Reading an Interface One Change at a Time: A Minibinder on a DUF2249 Domain-Containing Protein

The target was a DUF2249 domain-containing protein, and the binder was a minibinder of 79 residues. Their sequences are given here.

Target sequence: MTDIAETRPHIDVRLIPPPERHPRIFGMLHALPPGAAMLITSDHDPRPLQYHLQSNFSGLFGWEYLEQGPEVWRVAIERLNAAAAVGADTGSNCGCGCGGAH

Starting binder sequence: SNLELENKRIMAIASAILKEVYKKFPDEPGGASDEFYVRLFDLLKKNGGDYEKVKDQIDEATKKFVKFLEKEKAKKAAQ

The two are predicted to dock like this:
């Protein structure tokens, strides 16, 4: 276990033409095993991608800022284990009527 | 595969629209294109990927994005 920094897939979106960015990112996310992560480097806050994952792939991916600009933004996106297997949308948390009296 | 065939088709449509826009603005940066892409994806997804059902909404969103890129290009030319 000697080369940990280079084991996670990495995309620098600044090097990718805009129409190809999302297909390339999702191709790599698809290849991740559950629990693994990929890295993204950008010159802007990739917040629209975060929204896209939360809205259209709810419960499948985690998001962690590693560097928050202003010149360089770096994010880790983790493939989550549980929610995708059942198809449940954890954003609807109490859709099963689980007594959400908090 | 984790991606649905529908999602792959929707991504291809959105990417093709972006490609056509960037033919007109090849030197413009891609920073704002993420938000535009997500808007196109959402419109198509809500309609099962049926471009014809949302064509007017896509055309309107595309016009707004083109106007944004025109303003950015003009701003750089003024510098």
């Amino acid at each position: 276990m000697t080369d940990i920094a280079e084991t996670r897939p990495h995309i620098d979106v600044r090097l990718i033409p805009p129409p190809e960015r999302h297909p390339r990112i999702f191709g790599m996310l698809h290849a991740l095993p559950p629990g693994a992560a990929m890295l993204i480097t950008s010159d802007h806050d990739p917040r629209p991608l975060q929204y896209h994952l939360q809205s259209n792939f709810s419960g499948l991916f985690g998001w962690e800022y590693l560097e928050q600009g202003p010149e360089v933004w770096r994010v880790a996106i983790e493939r989550l284990n549980a929610a995708a297997a059942v198809g449940a949308d954890t954003g609807s948390n109490c859709g099963c009527g689980c007594g959400g009296a908090h | 595969s984790n991606l649905e065939l529908e999602n792959k088709r929707i991504m291809a449509i959105a990417s093709a629209i972006l490609k056509e826009v960037y033919k007109k603005f090849p030197d413009e940066p891609g920073g704002a294109s993420d938000e535009f892409y997500v808007r196109l994806f959402d419109l198509l997804k809500k309609n099962g990927g049926d471009y014809e059902k949302v064509k007017d909404q896509i055309d309107e969103a595309t016009k707004k994005f083109v106007k944004f890129l025109e303003k950015e290009k003009a701003k750089k030319a003024a510098q």

The structures below were modelled, and the effect of every change was likewise estimated by computation from the predicted interface; nothing was measured in a laboratory.

The site on the target was rich in prolines and aromatic residues. One part was formed by P17, P18, P19, R21, H22, P23 and F26, and another by H44, D45, R47, P48, Y51, H52, N56 and F57. Most of these residues sat in helices, while P17, H44, D45 and F57 lay in loops. The binder met this surface with two helices. From helix 1, M11 lay against target F26, L18 and K19 against target P19, and Y22 against target P18. From helix 2, D34 touched target H22 and P48, E35 touched P48, Y37 touched H22, and V38 reached P48, Y51 and H52. Further along, F41 packed against target H52 and N56, and D42 hydrogen-bonded to N56. Each candidate below was built on the template, meaning the best design up to that point.

The first candidate carried D42S, and computed binding went up. Position 42 is on helix 2 of the binder, and there D42 had held a hydrogen bond to target N56. The shorter S42 kept that bond. Around it, N7 and F41 gained contact with target F57 and M11 gained contact with target P23, while V38 let go of target P48. A likely reason is that a small, neutral side chain could still satisfy the polar N56 without placing a negative charge near nonpolar F57. D42S became part of the template.

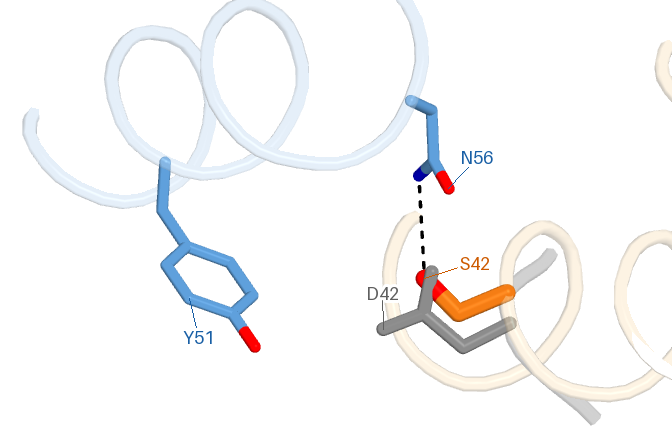
Close-up of D42S with target residues Y51 and N56; the old side chain is gray, the new one orange and the target's residues blue. In every panel, a dashed line is a polar contact in that particular model; the discussion ignores those that don't recur across predictions.

Next came Y22E, which was predicted to diminish binding by a wide margin. In the template, Y22 on helix 1 rested its ring against target P18 and P19. With E22 the model could not settle on a trustworthy placement, so there were no new contacts to read. The chemistry suggests a cause: glutamate has no aromatic ring and brings a negative charge to a pair of nonpolar prolines. The template kept Y22.

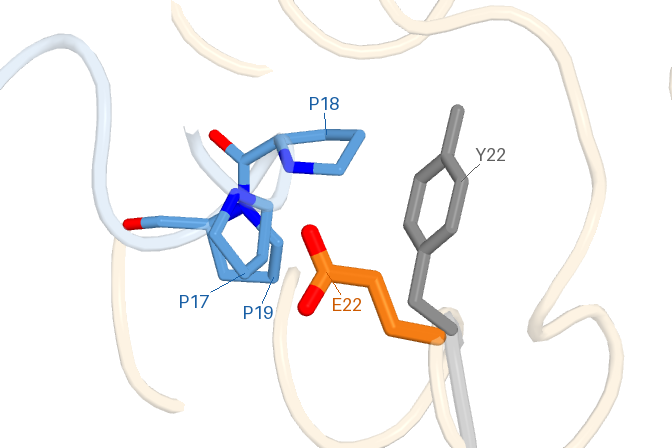
Close-up of Y22E, laid onto the earlier design's pose, with target residues P17, P18 and P19.

The candidate with L18M came out behind in the prediction. L18 sits on helix 1, where it packed against target P19, and M18 still did so. The one recorded loss was elsewhere, where M11 gave up target P23. Both side chains are nonpolar, so polarity cannot account for the drop; the different shape of methionine may have disturbed the neighbouring packing. L18 stayed.

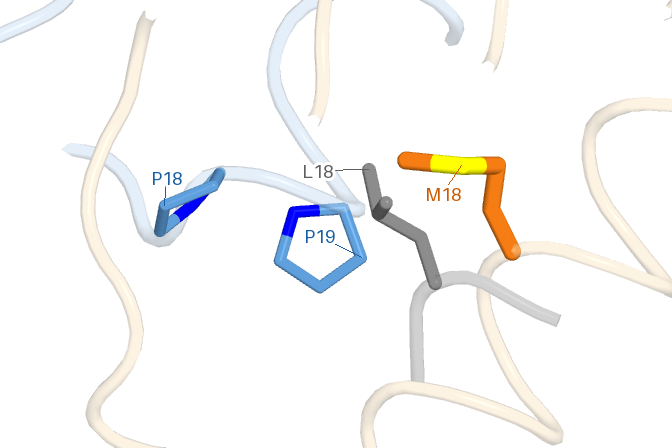
Close-up of L18M with target residues P18 and P19.

D34N followed, and it was expected to hurt binding badly. D34, on helix 2, had been in contact with target H22 and P48. Asparagine is nearly the same size but carries no charge, and with it the binder could no longer be placed with confidence. This points to the negative charge as the valuable feature, perhaps because it suits a surface that includes histidines and an arginine. The template went on with D34.

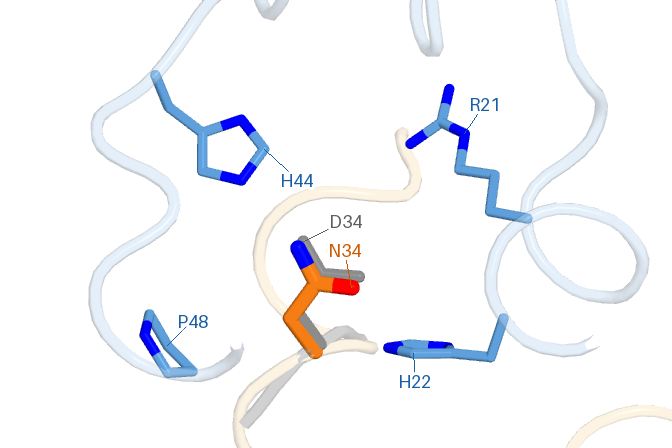
Close-up of D34N with target residues R21, H22, H44 and P48.

With F41T, computed binding went down. F41 on helix 2 had covered target H52, N56 and F57, whereas T41 reached only H52. Some compensation appeared nearby: Y37 met target H52, and K45 both packed against target N56 and hydrogen-bonded to it. These gains did not make up the difference in the prediction, probably because threonine is too small and has no ring to fill the space beside the target's F57. F41 was retained.

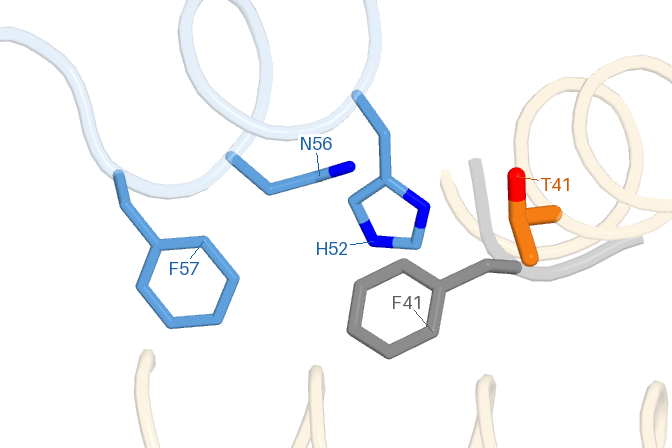
Close-up of F41T with target residues H52, N56 and F57.

The M11F candidate was predicted to bind far more weakly than the template. M11, on helix 1, had nestled against target P23 and F26. Although phenylalanine is also nonpolar, the modelled complex became unreliable. Greasiness was therefore not enough here, and the bulk of a rigid ring in place of a slim, flexible chain is a plausible culprit. M11 remained.

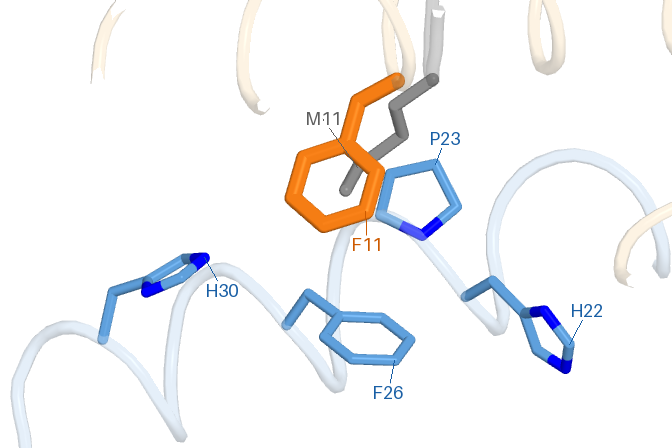
Close-up of M11F with target residues H22, P23, F26 and H30.

Position 34 was then revisited with D34Q, and again the change was expected to hurt a great deal. The template's D34 touched target H22 and P48, and Q34 left no dependable placement. Glutamine is longer than asparagine but equally uncharged, so the two results together fit the idea that this spot needs the acid's charge. D34 was kept once more.

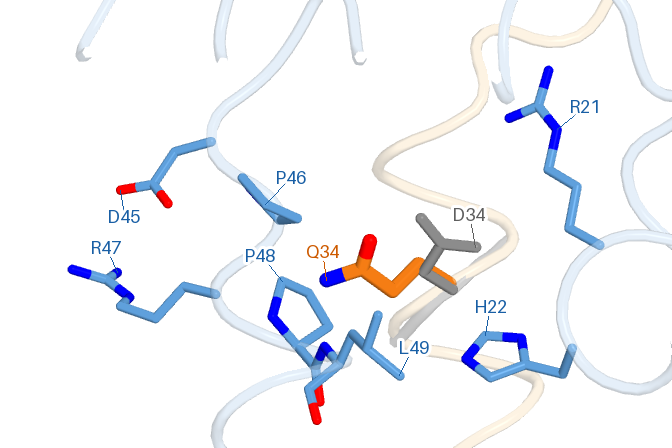
Close-up of D34Q, laid onto the earlier design's pose, with target residues R21, H22, D45, P46, R47, P48 and L49.

A double change, Y22K/F41Y, came out far behind in the prediction. Before it, Y22 lay on target P18 and P19, and F41 lay on target H52, N56 and F57. Afterwards neither new side chain could be placed with any assurance. Because the changes came together, the damage cannot be assigned to one of them. K22 is a reasonable suspect, since it puts a charged, non-aromatic chain against the prolines much as E22 had, but F41Y was not tested alone. Neither change was carried forward.

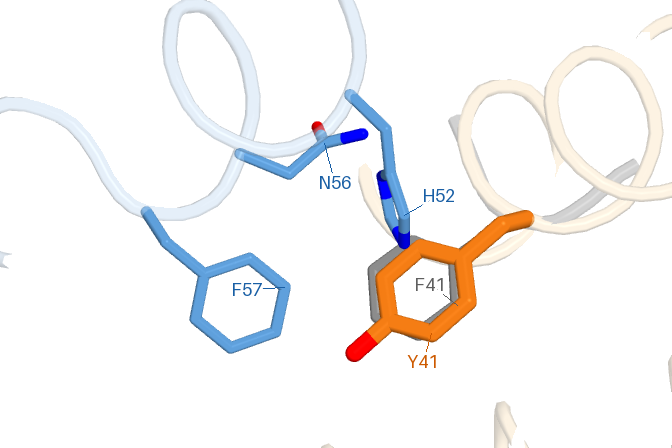
Close-up of F41Y from the Y22K/F41Y candidate, laid onto the earlier design's pose, with target residues H52, N56 and F57.

Y22H took the same helix 1 position in another direction, and it was predicted to boost binding. The new H22 of the binder kept the contacts with target P18 and P19 that Y22 had made. L18 and S33 also came to rest on target P18, and V38 regained target P48. Histidine is smaller than tyrosine but still aromatic, which may explain why it suited the prolines when glutamate did not. The template now carried D42S and Y22H.

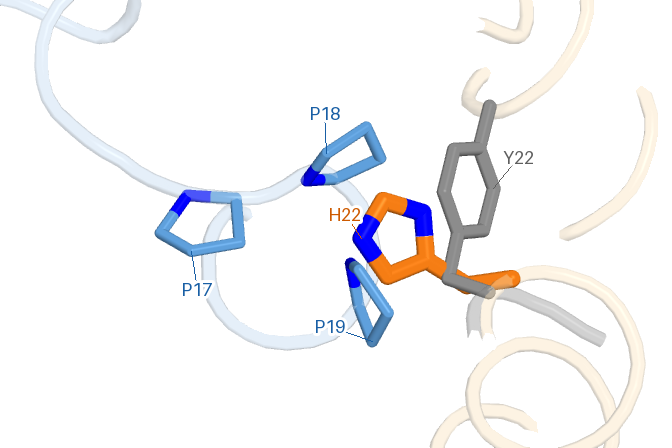
Close-up of Y22H with target residues P17, P18 and P19.

The pair S15L/K19L, both on helix 1, was expected to hurt. S15 had only grazed target P19 and P23, and L15 packed firmly on target H22 and P23. K19, by contrast, had packed on target P19, and L19 scarcely reached it. The whole binder also moved on the target. L18 exchanged target P18 and P19 for H22, and M11 lost P23, while D34 gained a hydrogen bond to target H22 and Y37 gained contact with target F26. Added nonpolar bulk may have pushed the helix away from its proline contacts, though the two changes cannot be separated. The template kept S15 and K19.

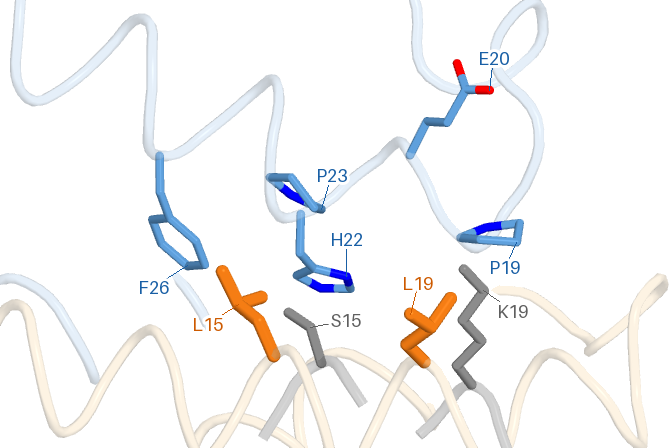
Close-up of S15L/K19L with target residues P19, E20, H22, P23 and F26.

In the G30H candidate, computed binding went down sharply. G30, at helix 2, had been only marginally in touch with target R21 and H44. H30 packed on target H44, and E28 picked up target P18. In exchange, M11 lost target P23 and D34 lost target H22. A larger side chain where there had been none probably forced neighbours out of place, so its own new contact came at a price. G30 stayed.

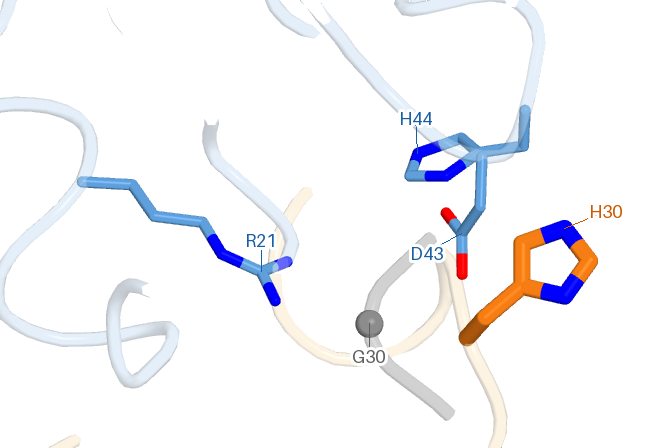
Close-up of G30H with target residues R21, D43 and H44.

K19A/G31Y was another double change, and it came out ahead in the prediction. On helix 1, A19 still touched target P19 after the long, charged lysine was trimmed away. On helix 2, G31 had hardly reached the target, but Y31 packed on target H44 and P48. The new aromatic contact is an appealing explanation, since a ring suits both a proline and a histidine. Still, the changes were made together, so the gain belongs to the pair. Both joined D42S and Y22H in the template.

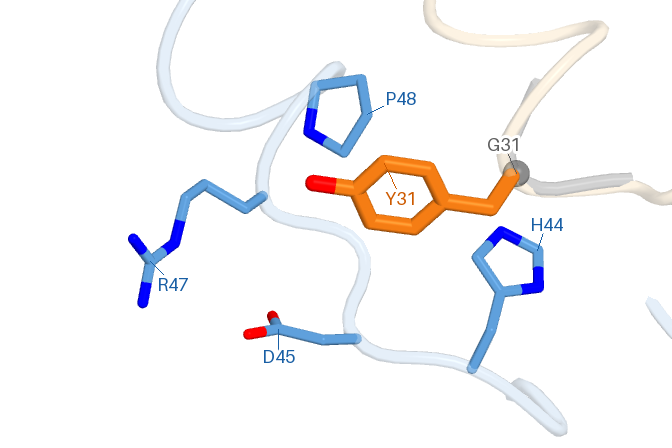
Close-up of G31Y from the K19A/G31Y candidate with target residues H44, D45, R47 and P48.

Y37E was then predicted to diminish binding strongly. Y37 on helix 2 had packed against target H22. E37 kept that contact and added a hydrogen bond to the same residue, while M11 also met target H22 and V38 met target Y51. The contact list thus looked richer, and it does not explain the fall. One possibility is that losing an aromatic ring and burying a charge cost more than the new bond returned. Y37 was kept.

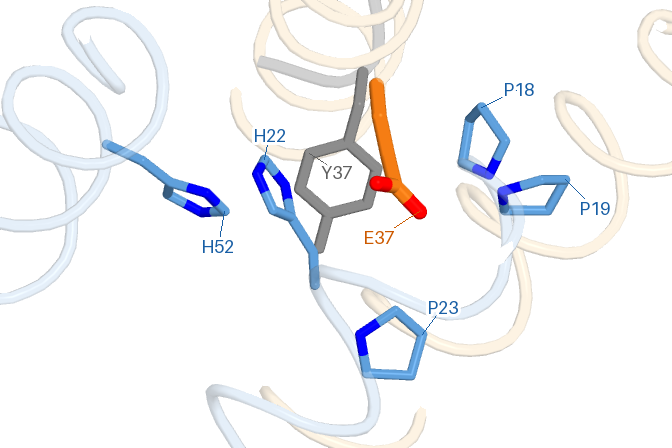
Close-up of Y37E with target residues P18, P19, H22, P23 and H52.

For L43I, the prediction showed essentially no change. Position 43 lies on helix 2 but had no lasting contact with the target, either as leucine or as isoleucine. V38 gained target Y51, with no clear benefit. Two nonpolar side chains of equal size, both away from the target, would be expected to behave alike. The template kept L43.

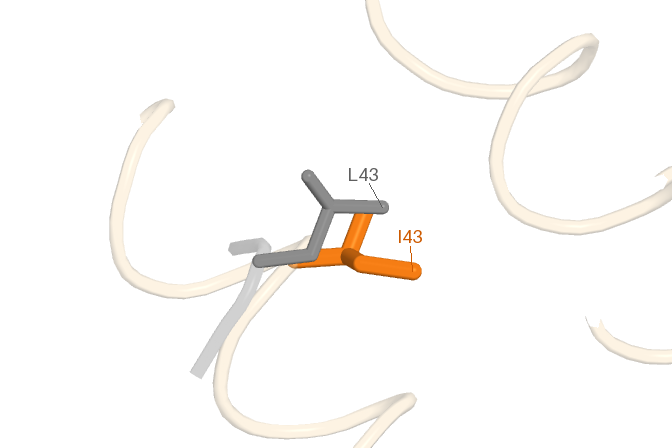
Close-up of L43I, where no target residue is close enough to be drawn.

L18F returned to helix 1 and was expected to hurt binding severely. F18 still packed on target P18 and P19, as L18 had, and D34 gained target H44, but F41 lost target N56. The local contacts alone would not have foretold so large a drop. As with methionine, a nonpolar replacement did not serve, which suggests that leucine's size and shape fit this place. L18 remained.

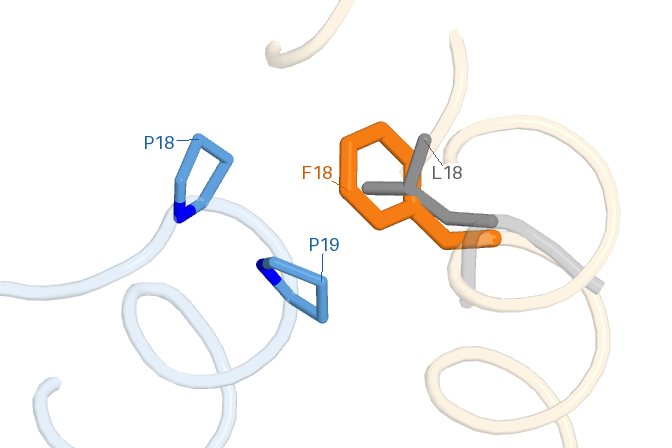
Close-up of L18F with target residues P18 and P19.

The candidate with P29D came out behind in the prediction. P29 is in the loop before helix 2 and, like D29, had no steady contact with the target. Nearby, E28 formed a salt bridge with target R21, D34 gained a hydrogen bond to target H22, and Y37 touched target F26. Against this, L18 lost target P19 and D34 no longer packed on target H22. The lost packing may have outweighed the polar gains. P29 was kept.

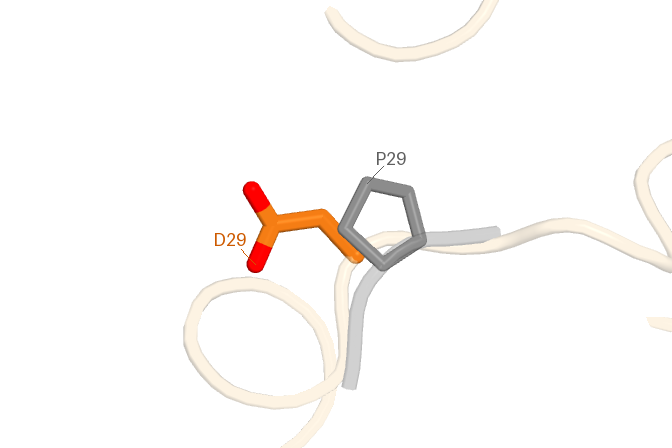
Close-up of P29D, where no target residue is close enough to be drawn.

The best design was therefore the one carrying K19A, Y22H, G31Y and D42S, and its predicted binding was far better than that of the starting binder.

Final binder sequence: SNLELENKRIMAIASAILAEVHKKFPDEPGYASDEFYVRLFSLLKKNGGDYEKVKDQIDEATKKFVKFLEKEKAKKAAQ

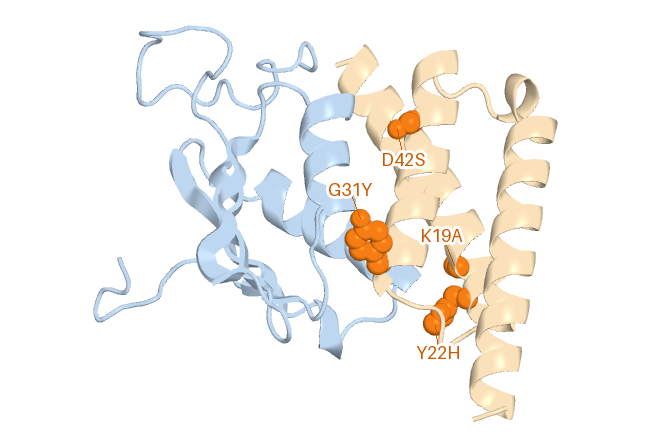
The whole final complex, with the target pale blue, the binder pale orange and the side chains that differ from the start shown as orange spheres.

Taken together, the predictions favor a binder that answers this target's prolines and aromatics with well-fitted nonpolar and aromatic side chains. On helix 1, they favor methionine at 11, against target P23 and F26, and leucine at 18, against target P18 and P19; bulkier phenylalanine did poorly at both. Position 22 favors an aromatic residue, histidine above tyrosine, and glutamate there is best avoided. Lysine is doubtful too, though it was tried only alongside F41Y.

On helix 2, position 34 calls for aspartate, since both uncharged relatives fared far worse. Position 37 favors tyrosine over glutamate, and position 41 favors phenylalanine over threonine, facing target H52, N56 and F57. At 42, a small polar serine is enough to bond with target N56. Alanine at 19 with tyrosine at 31 is favored as a pair, with the share of each unknown. Bulk at 30 and an acid at 29 are better avoided. A final caution is that new contacts did not always bring better predicted binding, so a gain at one residue should be weighed against what its neighbours lose.